Mutating a minibinder against 3-hydroxybutyryl-CoA dehydrogenase

The target, 3-hydroxybutyryl-CoA dehydrogenase: MKLEDVKKIAVIGSGAMGNGIAQVCAQAGIKAVMVDIKQEFIDKGMATINKSLDTLVSKGKMTAEKKAEVIGNLSTSLNNAEAVKDVQVIIEAVPEIMSLKKTVCAEICAAAPADALFASNTSTMSISPRGPSMGVPGLGR

The starting binder and first reference: SIRLAVGIYRMLEKTMLIAVRAMNASDDEEEIARLVAIVRMLAKPLKVAVSMYGIDAEVIIHRRRLPSGRNRYRLEIRGEGLEEFLNN

Here is the predicted structure of the unmutated complex.
Amino acid sequence: MKLEDVKKIAVIGSGAMGNGIAQVCAQAGIKAVMVDIKQEFIDKGMATINKSLDTLVSKGKMTAEKKAEVIGNLSTSLNNAEAVKDVQVIIEAVPEIMSLKKTVCAEICAAAPADALFASNTSTMSISPRGPSMGVPGLGR
Amino acid sequence: SIRLAVGIYRMLEKTMLIAVRAMNASDDEEEIARLVAIVRMLAKPLKVAVSMYGIDAEVIIHRRRLPSGRNRYRLEIRGEGLEEFLNN
Repeated sequence: MKLEDVKKIAVIGSGAMGNGIAQVCAQAGIKAVMVDIKQEFIDKGMATINKSLDTLVSKGKMTAEKKAEVIGNLSTSLNNAEAVKDVQVIIEAVPEIMSLKKTVCAEICAAAPADALFASNTSTMSISPRGPSMGVPGLGR
Repeated sequence: SIRLAVGIYRMLEKTMLIAVRAMNASDDEEEIARLVAIVRMLAKPLKVAVSMYGIDAEVIIHRRRLPSGRNRYRLEIRGEGLEEFLNN
């Protein structure tokens, strides 16, 4: 992976934190795939982003052309494994339910590139960026 | 809201810190270069998140040469008004 190839991020979760992270990444010119378990959640997340960008346009802080570019940096997925196959960074922003996070982390670990960086919004699930070895609760080996 | 923006900042900061910790654990120069690139990439959306509150953040990776000959890396993020922003 070359320096120039670090251009895509997966955001797991489309709630307030997740869609906010996806939005600022897209505004910065980074391709961001926003992932959730139901299309309804993804649609709400995208609507929130659109409303936020519309406000920026209406206040003269962003042009309509720039908004279109930002939206073009966003994509969505209902499948964690598919979404993470070609990304350099994975940011997990799902609800603090340990069994859900453990399942999500295991799925990401199996599918993500070996050198992708993974960060979770809980300290117990944040782990090394090397390989599929995600955080293991305690020292359960 | 400002609280949400702080949360977004904190998540991006955490991701950069994970990268820096991995840099400090590595003896592979190509791996270290990739991790530096990730920190630089994430600096951009972090700056976007705080710019709405008038903050011009700067992300700095400090390097110190240890007696062992290895480098030690540390992340610094600074900007006028950043401390007050983060107390929300």

Nothing was measured at the bench; every structure and effect on binding was predicted by a model.

1. The first trial combined E31L and P45I in the binder's second helix. E31 had no consistent contact, while P45 lay against target V24, C25, A28 and I30. The variant was predicted to lose affinity. L31 stayed clear and I45 kept proline's partners, but the first helix lost contacts with target I21, A119 and S126. The bulkier isoleucine may have unsettled the fit, though neither mutation was tested alone.

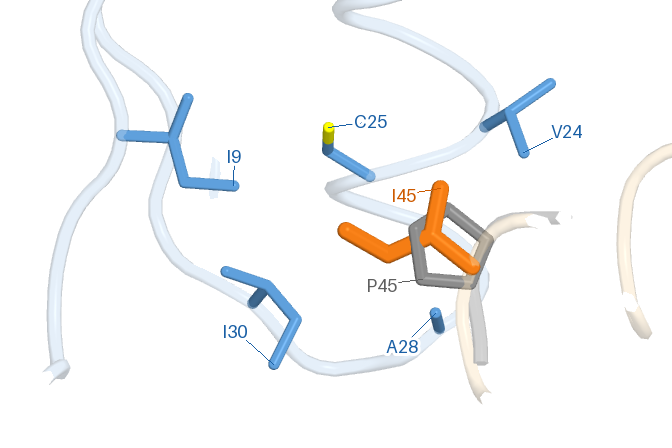
P45I (old side chain gray, new orange) beside target V24, C25, A28 and I30 (blue). Dashes in these pictures mark polar contacts in a single prediction; the text follows the consensus of the predictions, so the two can differ.

2. Next came A33E and R34Y. A33 had no lasting contact; R34 touched target M1 and formed a salt bridge with D115. The computed binding verdict was strongly favorable, and this design became the reference. E33 remained free, and Y34 only brushed target M1, Q88 and D115. The salt bridge was evidently dispensable, but these sparse contacts did not explain the gain.

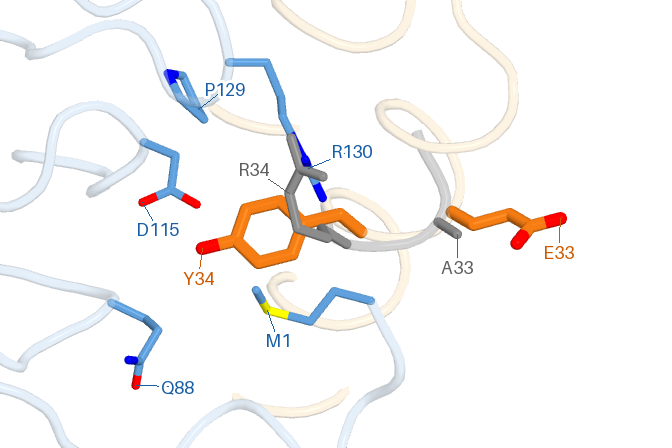
R34Y and A33E with target M1, Q88 and D115.

3. K44H replaced a second-helix lysine that only grazed target A28. One would expect this variant to bind much more weakly than the reference. H44 also grazed A28, and binder K14 gained a hydrogen bond to the backbone of target T122. Neither observation accounted for the loss.

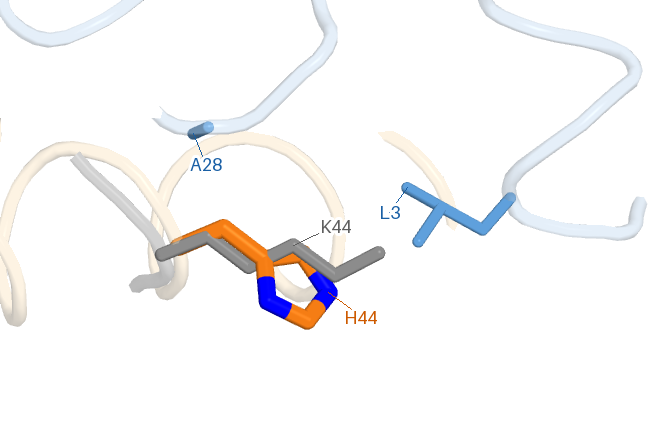
K44H with target L3 and A28.

4. L12A and K14E altered the first helix, where L12 lightly touched target V24 and I91, and K14 hydrogen-bonded to the backbone of target S120. The variant lost much of its predicted affinity. Neither new residue held a contact, and the binder moved, shedding contacts with target I21, A28 and A119. Glutamate cannot donate lysine's hydrogen bond, which may have contributed.

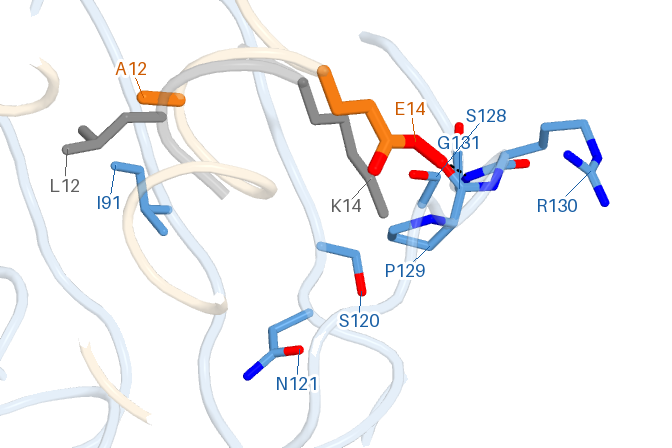
K14E and L12A with target I91, S120 and N121.

5. This trial paired L12A with A37G. L12 skimmed target V24 and I91, and A37, in the second helix, rested on target L3. The modelled verdict was strongly unfavorable. Both smaller residues fell out of contact, and binder P45 left target A28. Lost nonpolar surface, or a helix loosened by glycine, could have been responsible.

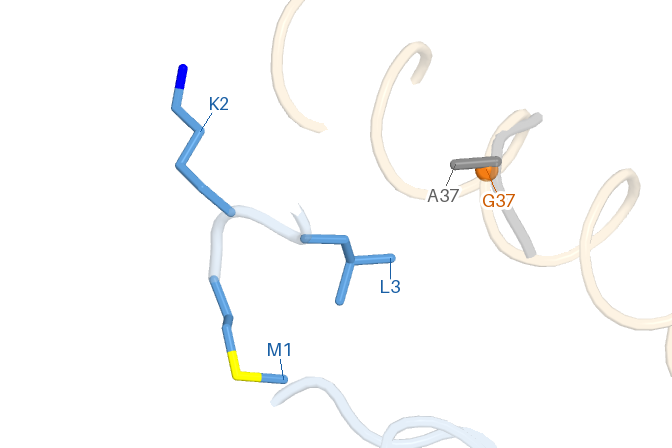
A37G with target M1, K2 and L3.

6. I18V and A19R changed first-helix neighbors. I18 sat against target L117, A119 and S126, while A19 just reached L117. Far weaker binding would be expected of this variant. The binder was displaced, with R19 leaning on L117 and V18 merely grazing target R141. Valine may have been too short for isoleucine's site, or arginine may have crowded it.

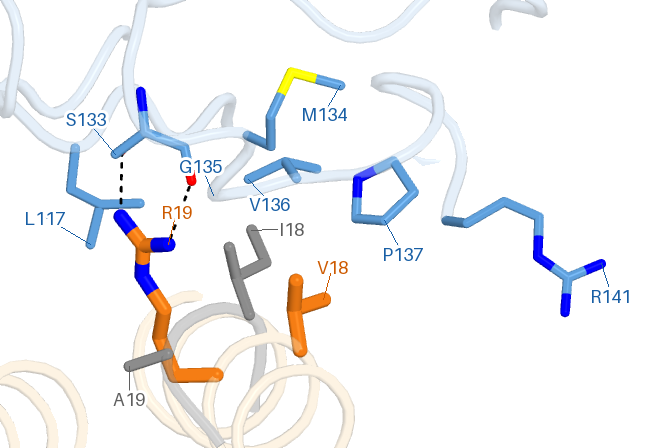
I18V and A19R with target L117 and R141.

7. L4Y came with L35M. L4, early in the first helix, covered target A16 and M17; L35, in the second, had no stable partner. Predicted affinity fell sharply. The binder repositioned, and M35 reached target L117, but Y4 retained only A16. The rigid ring perhaps suited this patch less well than leucine.

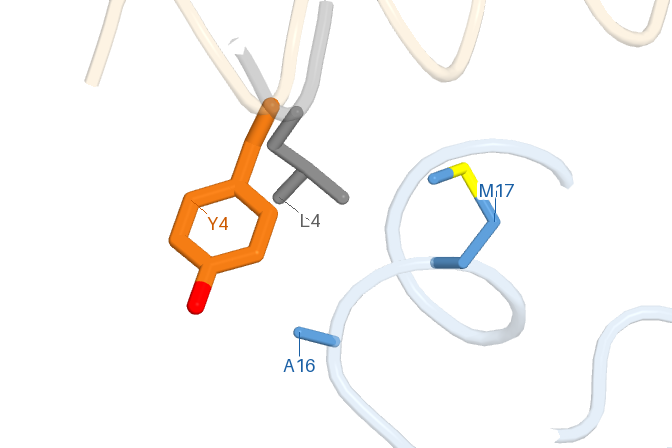
L4Y with target A16 and M17.

8. L4F alone replaced the same leucine over target A16 and M17. The computed verdict was strongly unfavorable. Like tyrosine, F4 kept A16 and lost M17. Since phenylalanine has no hydroxyl, aromatic size or shape seemed the likelier shared problem.

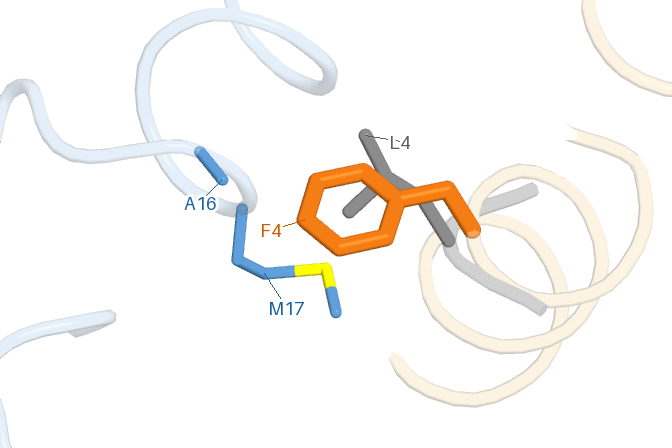
L4F with target A16 and M17.

9. K44F returned to the lysine at the edge of target A28. One would expect a much looser hold on the target. F44 made the same marginal contact, so the interface again offered no explanation. Both rings tried here may have lacked lysine's flexibility, charge or preference for helices.

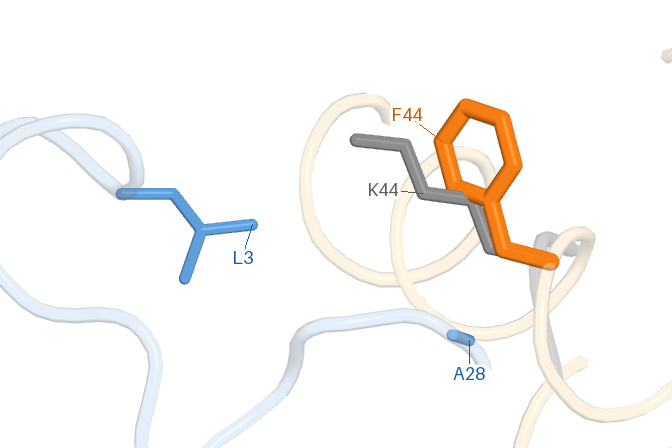
K44F with target L3 and A28.

10. A37S and M52E made the second helix more polar. A37 rested on target L3, and M52 brushed target Q23, V24 and Q27. The variant roughly kept its predicted affinity, and the reference stood. S37 lost L3, E52 faintly touched target L56, and binder M11 regained target I91. The L3 contact therefore seemed inessential, unless another change compensated.

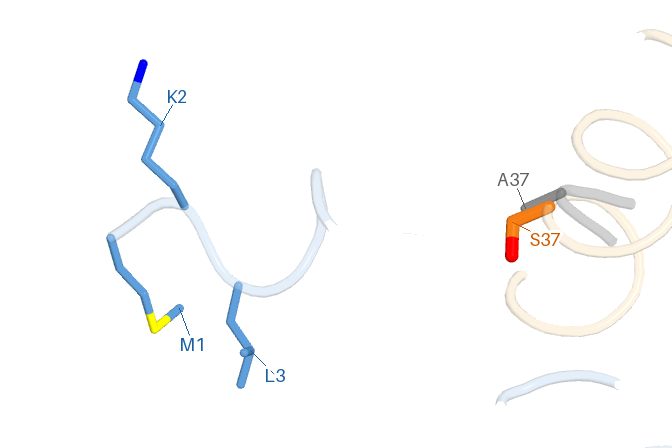
A37S with target M1, K2 and L3.

11. I18L and P45W changed both helices. I18 lay on target L117, A119 and S126, and P45 on target V24, C25, A28 and I30. The predicted verdict was strongly unfavorable. No reliable bound arrangement emerged, so contacts could not be assigned. Tryptophan plausibly overfilled proline's space, though leucine's different branching may also have mattered.

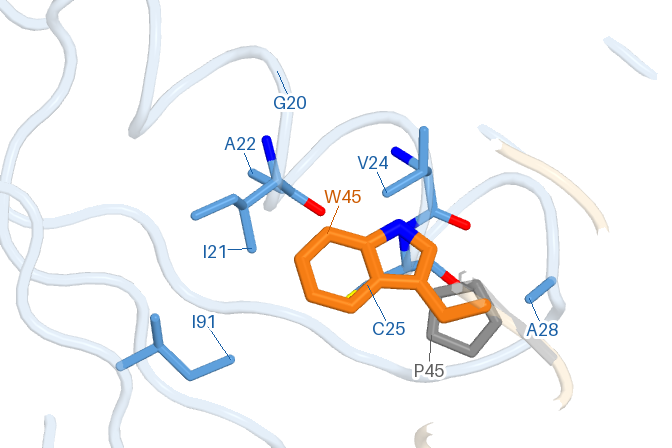
P45W, laid onto the earlier design's pose, with target V24, C25 and A28.

12. A37R lengthened and charged the residue resting on target L3. Weaker binding than the reference's would be expected. R37 found no lasting partner. Serine had also lost L3 without a net cost, so arginine's bulk or charge was the likelier cause.

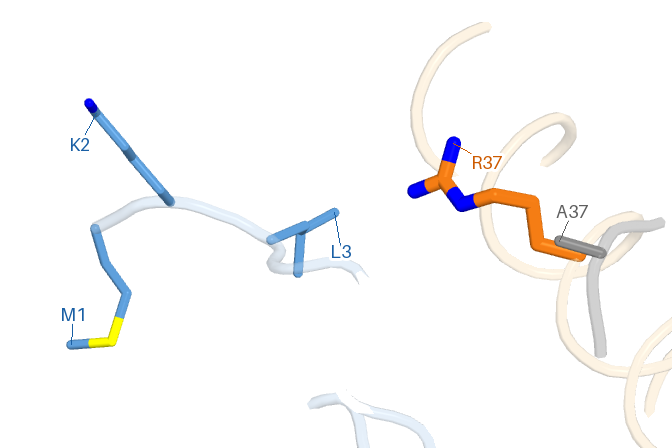
A37R with target M1, K2 and L3.

13. E33R and Y34R placed two arginines in the second helix. E33 had been free, and Y34 had brushed target M1, Q88 and D115. The variant was predicted to lose a great deal of affinity. R33 grazed M1, while R34 restored the D115 salt bridge and hydrogen-bonded to that residue's backbone. As in trial 2, the bridge did not mark the preferred design; added positive charge may have suited this region poorly.

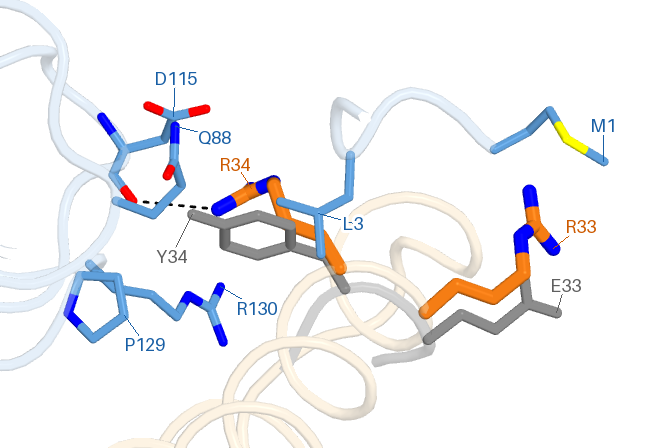
Y34R and E33R with target M1, Q88 and D115.

14. K14T accompanied P45L. K14 bonded to the backbone of target S120, and P45 met target V24, C25, A28 and I30. The modelled verdict was strongly unfavorable. The binder settled differently, with T14 out of contact, L45 keeping only V24 and C25, and binder I18 losing target A119. Threonine's short reach and leucine's bulk were both plausible causes.

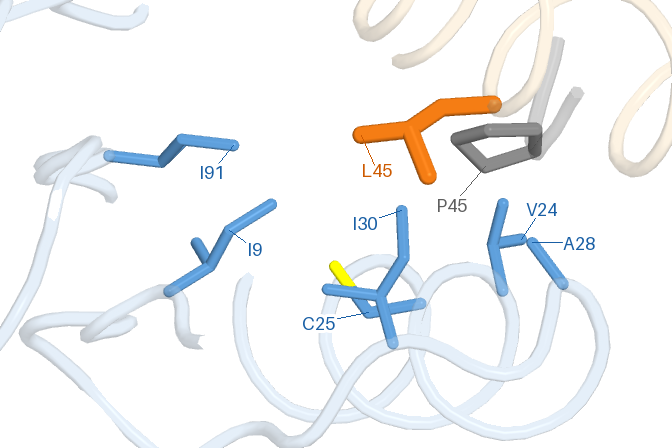
P45L with target V24, C25, A28 and I30.

15. A22Q and A49I enlarged an alanine in each helix. A22 touched target P129, and A49 skimmed target V24. One would expect substantially weaker binding. I49 pressed on V24, but Q22 exchanged P129 for slight contacts with target L117 and R141, and binder L4 lost target M17. Either larger side chain may have disturbed the seating of the helices.

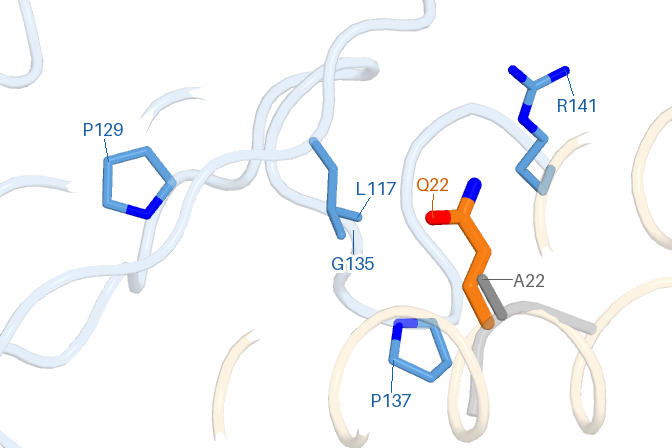
A22Q with target L117, P129 and R141.

16. P45G removed the ring lying against target V24, C25, A28 and I30. The variant gained predicted affinity and became the reference. G45 only grazed V24, A28 and I30, but binder Y34 settled against target V6 and Q88, and binder M11 reached target I91. Removing bulk, or proline's distortion of the helix, probably improved the fit elsewhere, consistent with the losses whenever this position was enlarged.

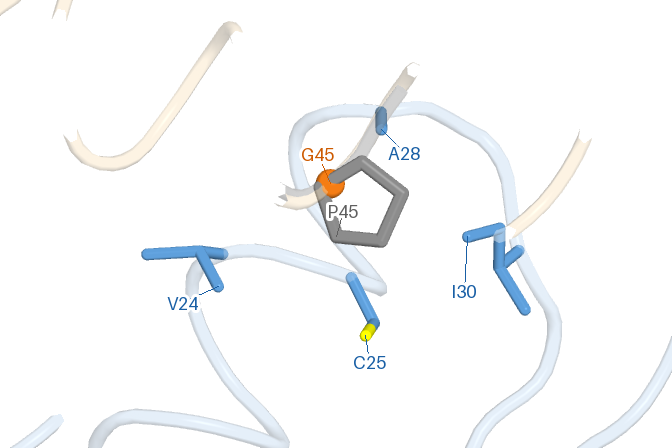
P45G with target V24, C25, A28 and I30.

The best design carried A33E, R34Y and P45G. It was predicted to bind far better than the starting binder, with a confidently modelled interface.

Its sequence: SIRLAVGIYRMLEKTMLIAVRAMNASDDEEEIEYLVAIVRMLAKGLKVAVSMYGIDAEVIIHRRRLPSGRNRYRLEIRGEGLEEFLNN

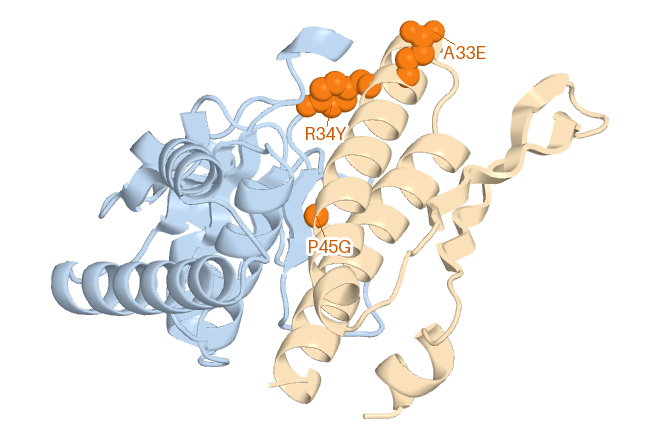
The final complex, with the target pale blue, the binder pale orange and side chains that differ from the start as orange spheres.

The predictions favored a largely nonpolar interface across two binder helices. In the first, L4 covered target A16 and M17, I8 and M11 met target I21, and T15 and I18 lay on target A119. In the second, I38 and M41 shared target V6 and V89, and V48 and A49 met target V24. Several of these were never varied, so their importance was inferred from contacts alone. Polar support came from binder K14, bonded to the backbone of target S120, and binder E31, which formed a salt bridge with target R130 in the final model.

The preferred binder side chains were leucine at 4, lysine at 44, glycine at 45, and glutamate at 33 together with tyrosine at 34, whose ring finally lay against target M1, V6, Q88 and D115. Paired mutations suggested, less firmly, keeping L12, K14 and I18. The predictions argued against aromatic rings at 4 and 44, arginine at 37, arginines at both 33 and 34, and probably anything bulky at 45.